Designing a minibinder against a sensory rhodopsin transducer

An arginine on a loop, long and rich in hydrogen-bond donors, marks one end of this site on the sensory rhodopsin transducer of Terrabacteria group bacterium ANGP1. From there an exposed strand edge runs toward a short helix and a loop with adjacent glycines.

The target sequence is: MHSEGALTWYIPDAYLPAGGSGPLVGHEAICVLNTSDERAHIEVDFYFEDREPHPGVAFSVGPRRTLHVRTDRPHMLGGFAVPRQVPYAMRVRASVPVVVQYSRMDVTQPNLTLMTCVAYAGR

The starting binder, of 83 residues, is: NRYEIIKEFETDYGSMYFGAYNASEETADKFEELMEEAEEIVEDEGLSASEMRELYEKTKEAVEEIVDEDDDVQYMSYFRKRR

Predicted structure:
Amino acid sequence: MHSEGALTWYIPDAYLPAGGSGPLVGHEAICVLNTSDERAHIEVDFYFEDREPHPGVAFSVGPRRTLHVRTDRPHMLGGFAVPRQVPYAMRVRASVPVVVQYSRMDVTQPNLTLMTCVAYAGR
Amino acid sequence: NRYEIIKEFETDYGSMYFGAYNASEETADKFEELMEEAEEIVEDEGLSASEMRELYEKTKEAVEEIVDEDDDVQYMSYFRKRR
């Protein structure tokens, strides 16, 4: 038996930076890879330091597809608007095993910064 | 050949958002029928906050069944409770 990905993923350090002043806009992306033959139904719970979570933001990734969800685009999050410059975290749960990656592009400084990491897979 | 449908329902007790992008004609038709059914319930029944959440969950389950038949459609949904 061989398993790919996981059903639960954590991104404990998320932060949507200010938009910046150049042609590039600061943003984040949640990238989900679904290698299975079934659609992956995803729910994201948003956790904050100083307020209650926003649970159950839903989207899906078709079979054998990838999807890159920008957290600075509320329409990709069912209308949920992630506040800029507020520390937060995410739990990503999926109906079939997937792989989750997080990235952040910060354009608030003269030098641009980009970070990416694979999310932490739950057991 | 591919369609976008967005519906948002807002009341004093909460809001529901359902969006489908890159849907086939068949998927879009089914999605629109489902949204019309949900809209009628919201307009006709004066739902409480808990009834709005229940409608959201049932509607989401129906959407998931519809989109499972279309490999390329992308959907998103969210329920936001109001104070």

The binder's third strand pairs with the target backbone at Ala58 and Ser60, while the preceding loop meets the target's arginine, Arg39. All structures and changes in binding described here are computed predictions rather than measurements.

Trial 1. The modeled complex suggests that alanine in place of the binder's Val73 loosens binding relative to the starting design. This loop position keeps its backbone hydrogen bond to target Arg39, but binder Asp71 and Asp68 lose theirs to target Arg39 and His41, respectively. Valine's bulk may help shape the loop. The edit is dropped.

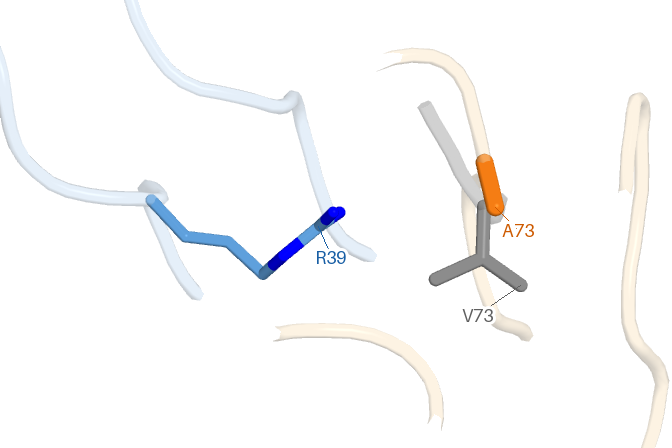
Alanine (orange) in place of Val73 (gray), beside target Arg39 (blue). These views use one predicted model apiece and draw its polar contacts as dashes; the text follows the consensus of the predictions, so the two can differ.

Trial 2. With asparagine in place of Tyr17, the binder is predicted to bind less readily. The tyrosine, on the second strand, rests against target Gly78, and the variant cannot be placed reliably. Glycine leaves its backbone exposed, a surface that a broad ring probably covers better than a short amide. Tyr17 stays.

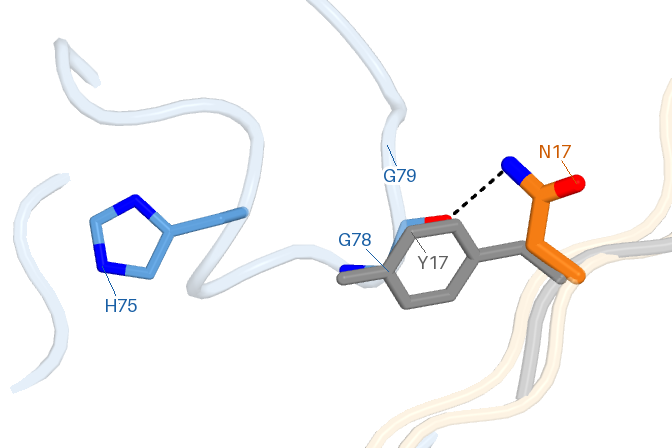
Asparagine in place of Tyr17, with target His75, Gly78 and Gly79.

Trial 3. The binder bearing glutamine in place of Asp68 is expected to engage the target less tightly than the best design so far. From the second helix, aspartate hydrogen-bonds to target His41, whereas the longer, neutral glutamine finds no lasting partner. New hydrogen bonds along the third strand apparently do not compensate, and Asp68 stays.

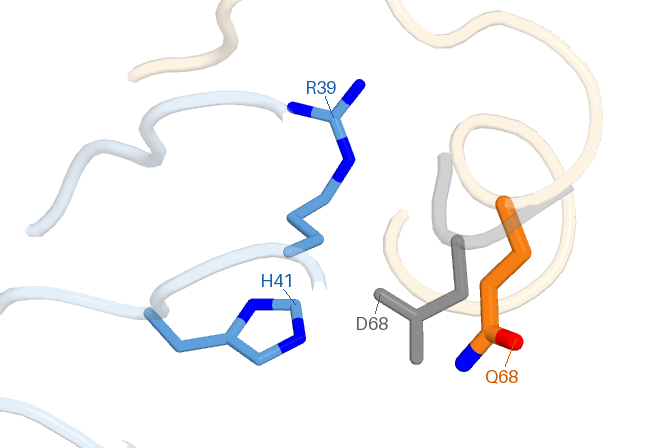
Glutamine in place of Asp68, with target Arg39 and His41.

Trial 4. With glutamate in place of Tyr21, predicted binding improves. Either side chain at this second-strand position only grazes target His75. Elsewhere, binder Tyr75 settles against target His41 and binder Met76 leaves target Phe59, but these contacts do not clearly explain the gain. Glu21 is carried forward.

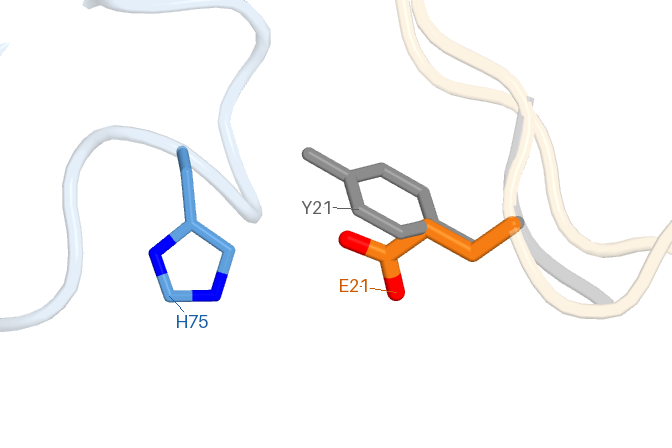
Glutamate in place of Tyr21, with target His75.

Trial 5. With phenylalanine in place of the binder's Met76, computed affinity moves sharply downward. Methionine reaches from the third strand to target Met76 and Gly78, while the variant has no dependable modeled position. In this version of the binder, a rigid ring may be harder to accommodate than a flexible chain. The edit is dropped.

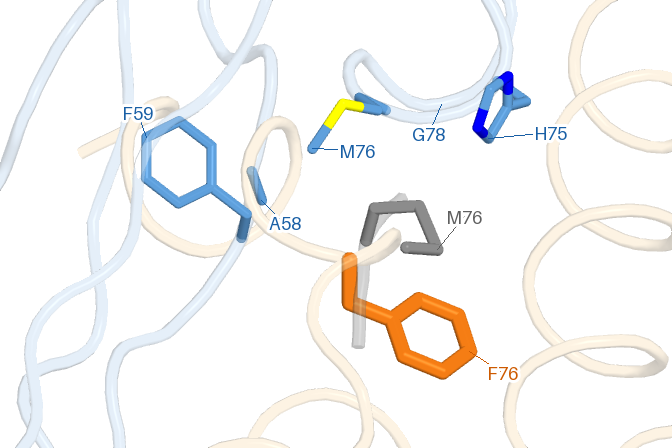
Phenylalanine in place of binder Met76, overlaid on the earlier design's pose, with target Phe59, Met76 and Gly78.

Trial 6. Modeling suggests that phenylalanine in place of Tyr78 greatly loosens binding. This third-strand tyrosine hydrogen-bonds to target His54 and lies against Gly56, Val57, Gly78 and Phe80. Removing just the hydroxyl leaves the binder's placement uncertain, which implies that the polar link matters. Tyr78 stays.

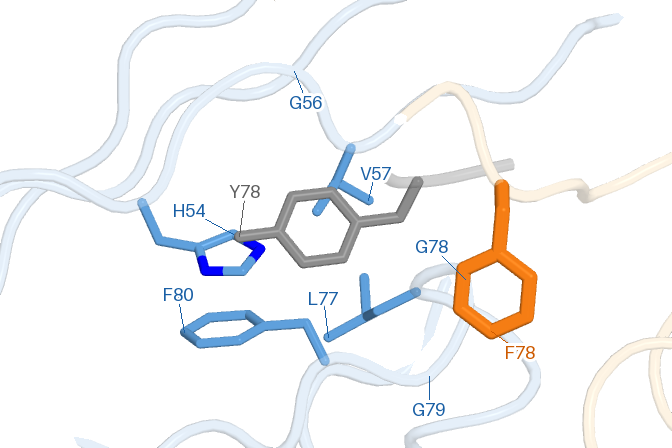
Phenylalanine in place of Tyr78, with target His54, Val57 and Phe80.

Trial 7. Given lysine in place of Glu64 and valine in place of Ser77, the binder is predicted to bind more readily. Position 64, on the second helix, still touches target His41, and position 77 keeps its backbone pairing with target Ala58. Binder Glu21 and Gln74 gain hydrogen bonds to target His75 and Val61, although binder Asp68 loses its bond to His41. Valine favors strands and may steady the pairing, but neither edit can be credited alone. Both are carried forward.

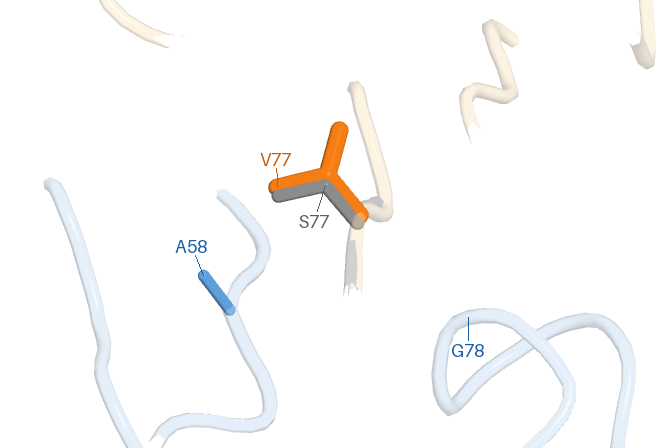
Valine in place of Ser77, with target Ala58 and Gly78.

Trial 8. The binder bearing valine in place of Gln74 is expected to engage far less tightly than the best design so far. The third-strand glutamine hydrogen-bonds to target Ser60 and the backbone of Val61 and Gly62, and leans on Leu67. Valine's side chain cannot form such bonds, which may be why no convincing complex emerges. Gln74 stays.

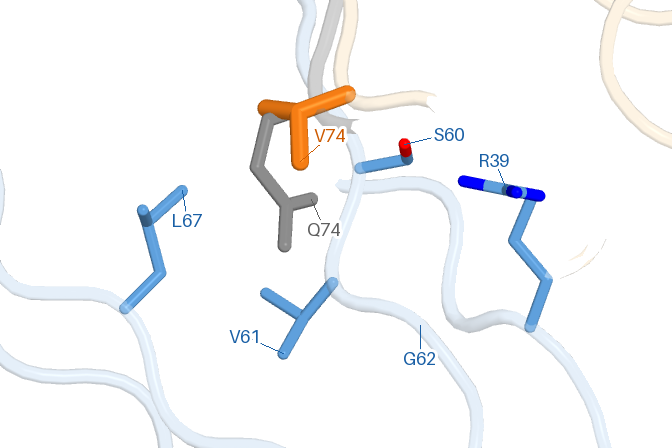
Valine in place of Gln74, with target Ser60, Val61, Gly62 and Leu67.

Trial 9. With glutamine in place of Tyr78, predicted binding deteriorates. Glutamine keeps the hydrogen bond to target His54 and adds one to the Gly78 backbone, but gives up contact with Gly56, Val57 and Phe80. A polar group without a ring thus seems insufficient. The edit is dropped.

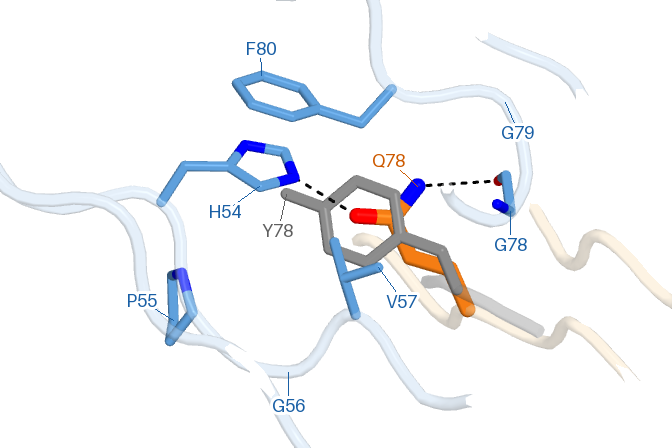
Glutamine in place of Tyr78, with target His54, Val57, Gly78 and Phe80.

Trial 10. With asparagine in place of Tyr17 and glutamine in place of Asp71, computed affinity falls steeply. Asn17 scarcely reaches target Gly78 and Gly79, which tyrosine covers. In the loop, Gln71 loses aspartate's salt bridge to target Arg64 and its contact with Pro63. Asn17 is unfavorable alone in trial 2, but each edit's share here is unknown. Neither is kept.

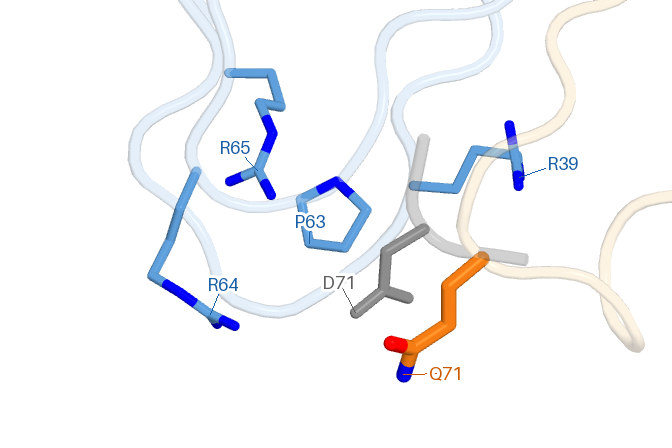
Glutamine in place of Asp71, with target Arg39, Pro63 and Arg64.

Trial 11. The model suggests that leucine in place of Tyr17, with phenylalanine in place of Tyr75, greatly loosens binding. The first edit removes the ring over target Gly78 and Gly79; the second, on the third strand, removes the hydroxyl that bonds to target His41. The variant's position is uncertain, and either loss could be responsible. Both tyrosines stay.

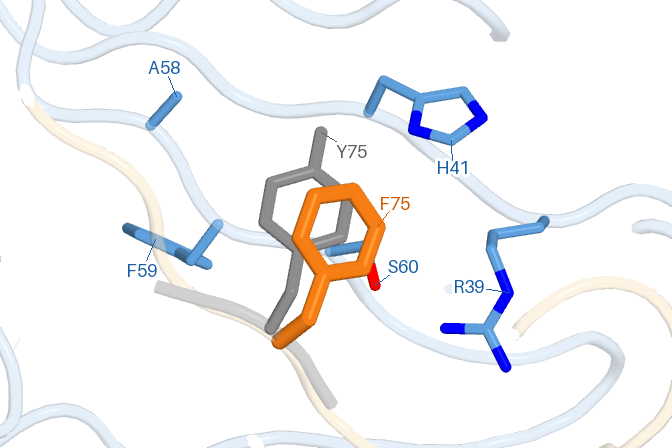
Phenylalanine in place of Tyr75, with target His41, Ala58, Phe59 and Ser60.

Trial 12. With valine in place of Asp72, the binder is predicted to bind much less readily. The loop aspartate forms a salt bridge with target Arg65, and the variant finds no reliable arrangement on the target. Lost charge pairing is a likely cause, though branched valine may also suit the turn poorly. Asp72 stays.

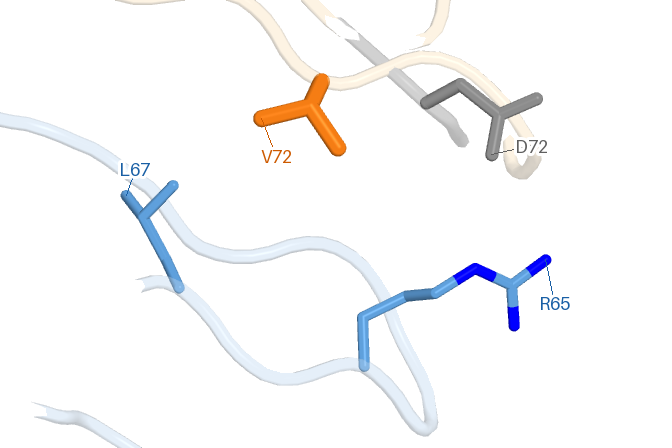
Valine in place of Asp72, with target Arg65 and Leu67.

Trial 13. The binder bearing phenylalanine in place of Met76 is expected to engage more tightly than the best design so far. Methionine here touches only target Gly78, whereas the ring reaches a hydrophobic cluster of target Phe59, Leu67 and Met76. The design differs from that of trial 5 only by Lys64 and Val77, so one or both presumably help seat the ring. Phe76 is carried forward.

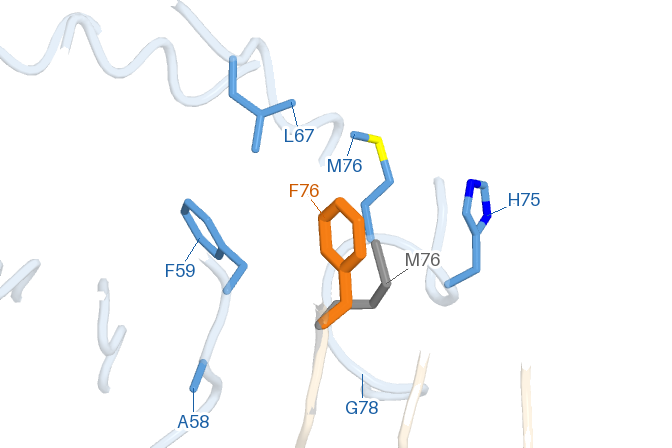
Phenylalanine in place of binder Met76, with target Phe59, Leu67 and Met76.

Trial 14. With glutamate in place of Gln74, predicted binding remains comparable. Similar in shape, glutamate preserves the bonds to target Ser60, Val61 and Gly62, and turns a hydrogen bond with Arg39 into a salt bridge. Reach and hydrogen bonding appear to matter more than charge. Gln74 stays.

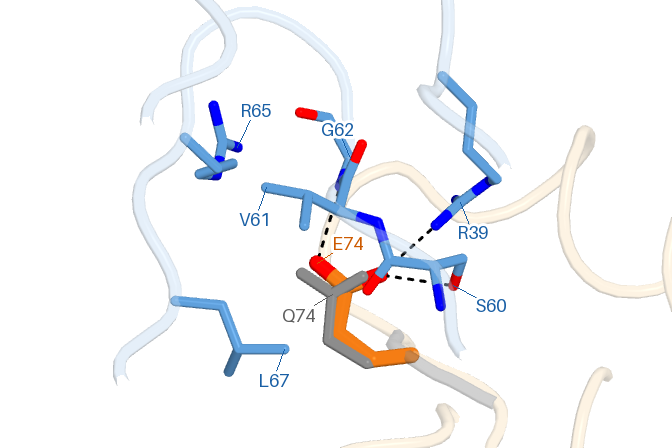
Glutamate in place of Gln74, with target Arg39, Ser60, Val61 and Gly62.

Trial 15. With valine in place of Phe76 and tryptophan in place of Tyr78, computed affinity drops sharply. Valine touches target Phe59 and Leu77 but loses Leu67 and Met76; tryptophan retains target Val57 and Phe80 but lacks the His54 bond. The binder shifts, bringing its Glu61 near the like-charged target Glu43. The two edits' effects cannot be separated, and both are dropped.

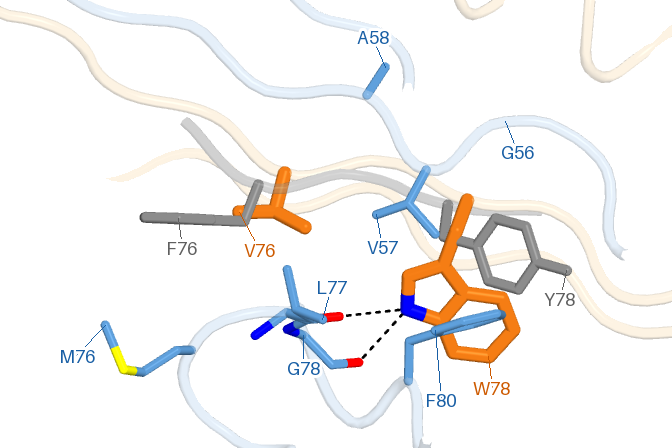
Valine in place of Phe76 and tryptophan in place of Tyr78, with target Val57, Met76, Leu77 and Phe80.

Trial 16. The modeled complex suggests that histidine in place of Tyr17 loosens binding. The smaller ring still covers target Gly78 and Gly79 but no longer rests on His75, and binder Tyr78 loses contact with target Phe80. Tyrosine's greater span probably fits this shallow surface better, and it stays.

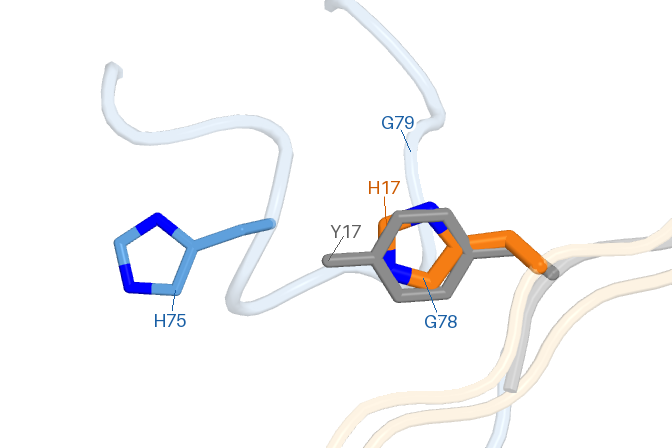
Histidine in place of Tyr17, with target His75, Gly78 and Gly79.

Trial 17. With arginine in place of Glu4, the binder is predicted to bind about as before. From the first strand, arginine lies against target His75, which glutamate only brushes, but binder Glu21 loses its hydrogen bond to that histidine. The gain and loss may cancel. Glu4 stays.

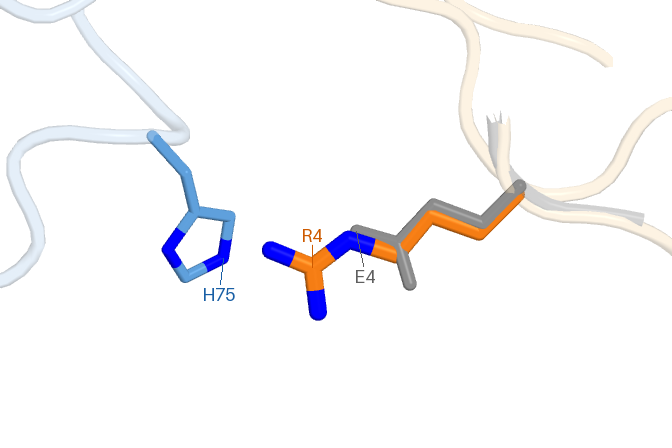
Arginine in place of Glu4, with target His75.

Trial 18. The binder bearing histidine in place of Tyr78 is expected to engage about as tightly as the best design so far. Histidine hydrogen-bonds to target His54 and the Gly56 backbone and rests against Val57 and Gly78, though not Phe80. Unlike phenylalanine or glutamine, it offers both a ring and a polar group, which seems sufficient. Tyr78 stays.

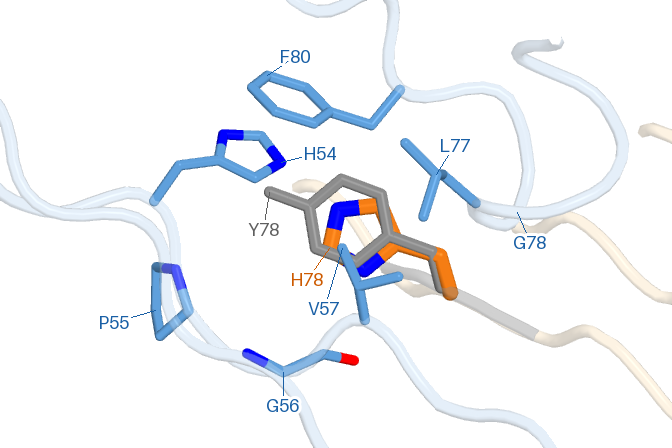
Histidine in place of Tyr78, with target His54, Gly56, Val57 and Gly78.

The best design overall is that of trial 13, carrying Glu21, Lys64, Phe76 and Val77. Its interface is modeled with confidence, and its predicted binding is far better than that of the starting design.

Its sequence is: NRYEIIKEFETDYGSMYFGAENASEETADKFEELMEEAEEIVEDEGLSASEMRELYEKTKEAVKEIVDEDDDVQYFVYFRKRR

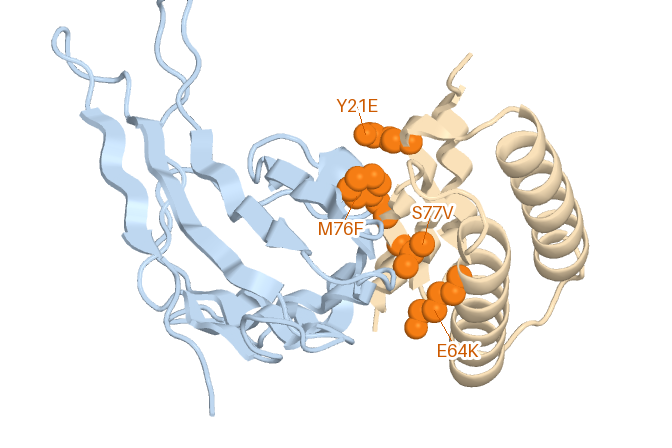
The final complex, with the target pale blue, the binder pale orange and the side chains that differ from the start as orange spheres.

The predictions favor a binder whose positions 75 and 77 pair with the target backbone at Ser60 and Ala58. Along that strand, they favor glutamine or glutamate at 74 for hydrogen bonding, phenylalanine at 76 for the hydrophobic cluster once Lys64 and Val77 are present, and tyrosine or histidine at 78 to reach target His54. Binder Tyr75 bonds to target His41, though it is never tested alone.

Around the strand, they favor tyrosine at 17 over the target's glycines, glutamate at 21, aspartate at 68 and valine at 73. The binder's loop offers its backbone to target Arg39 and its aspartates at 71 and 72 to target Arg64 and Arg65, with the clearer evidence for Asp72. The edits to avoid are those that shrink the side chain at 17, put valine at the polar positions 72 or 74, or strip position 78 of either its ring or its hydrogen bond.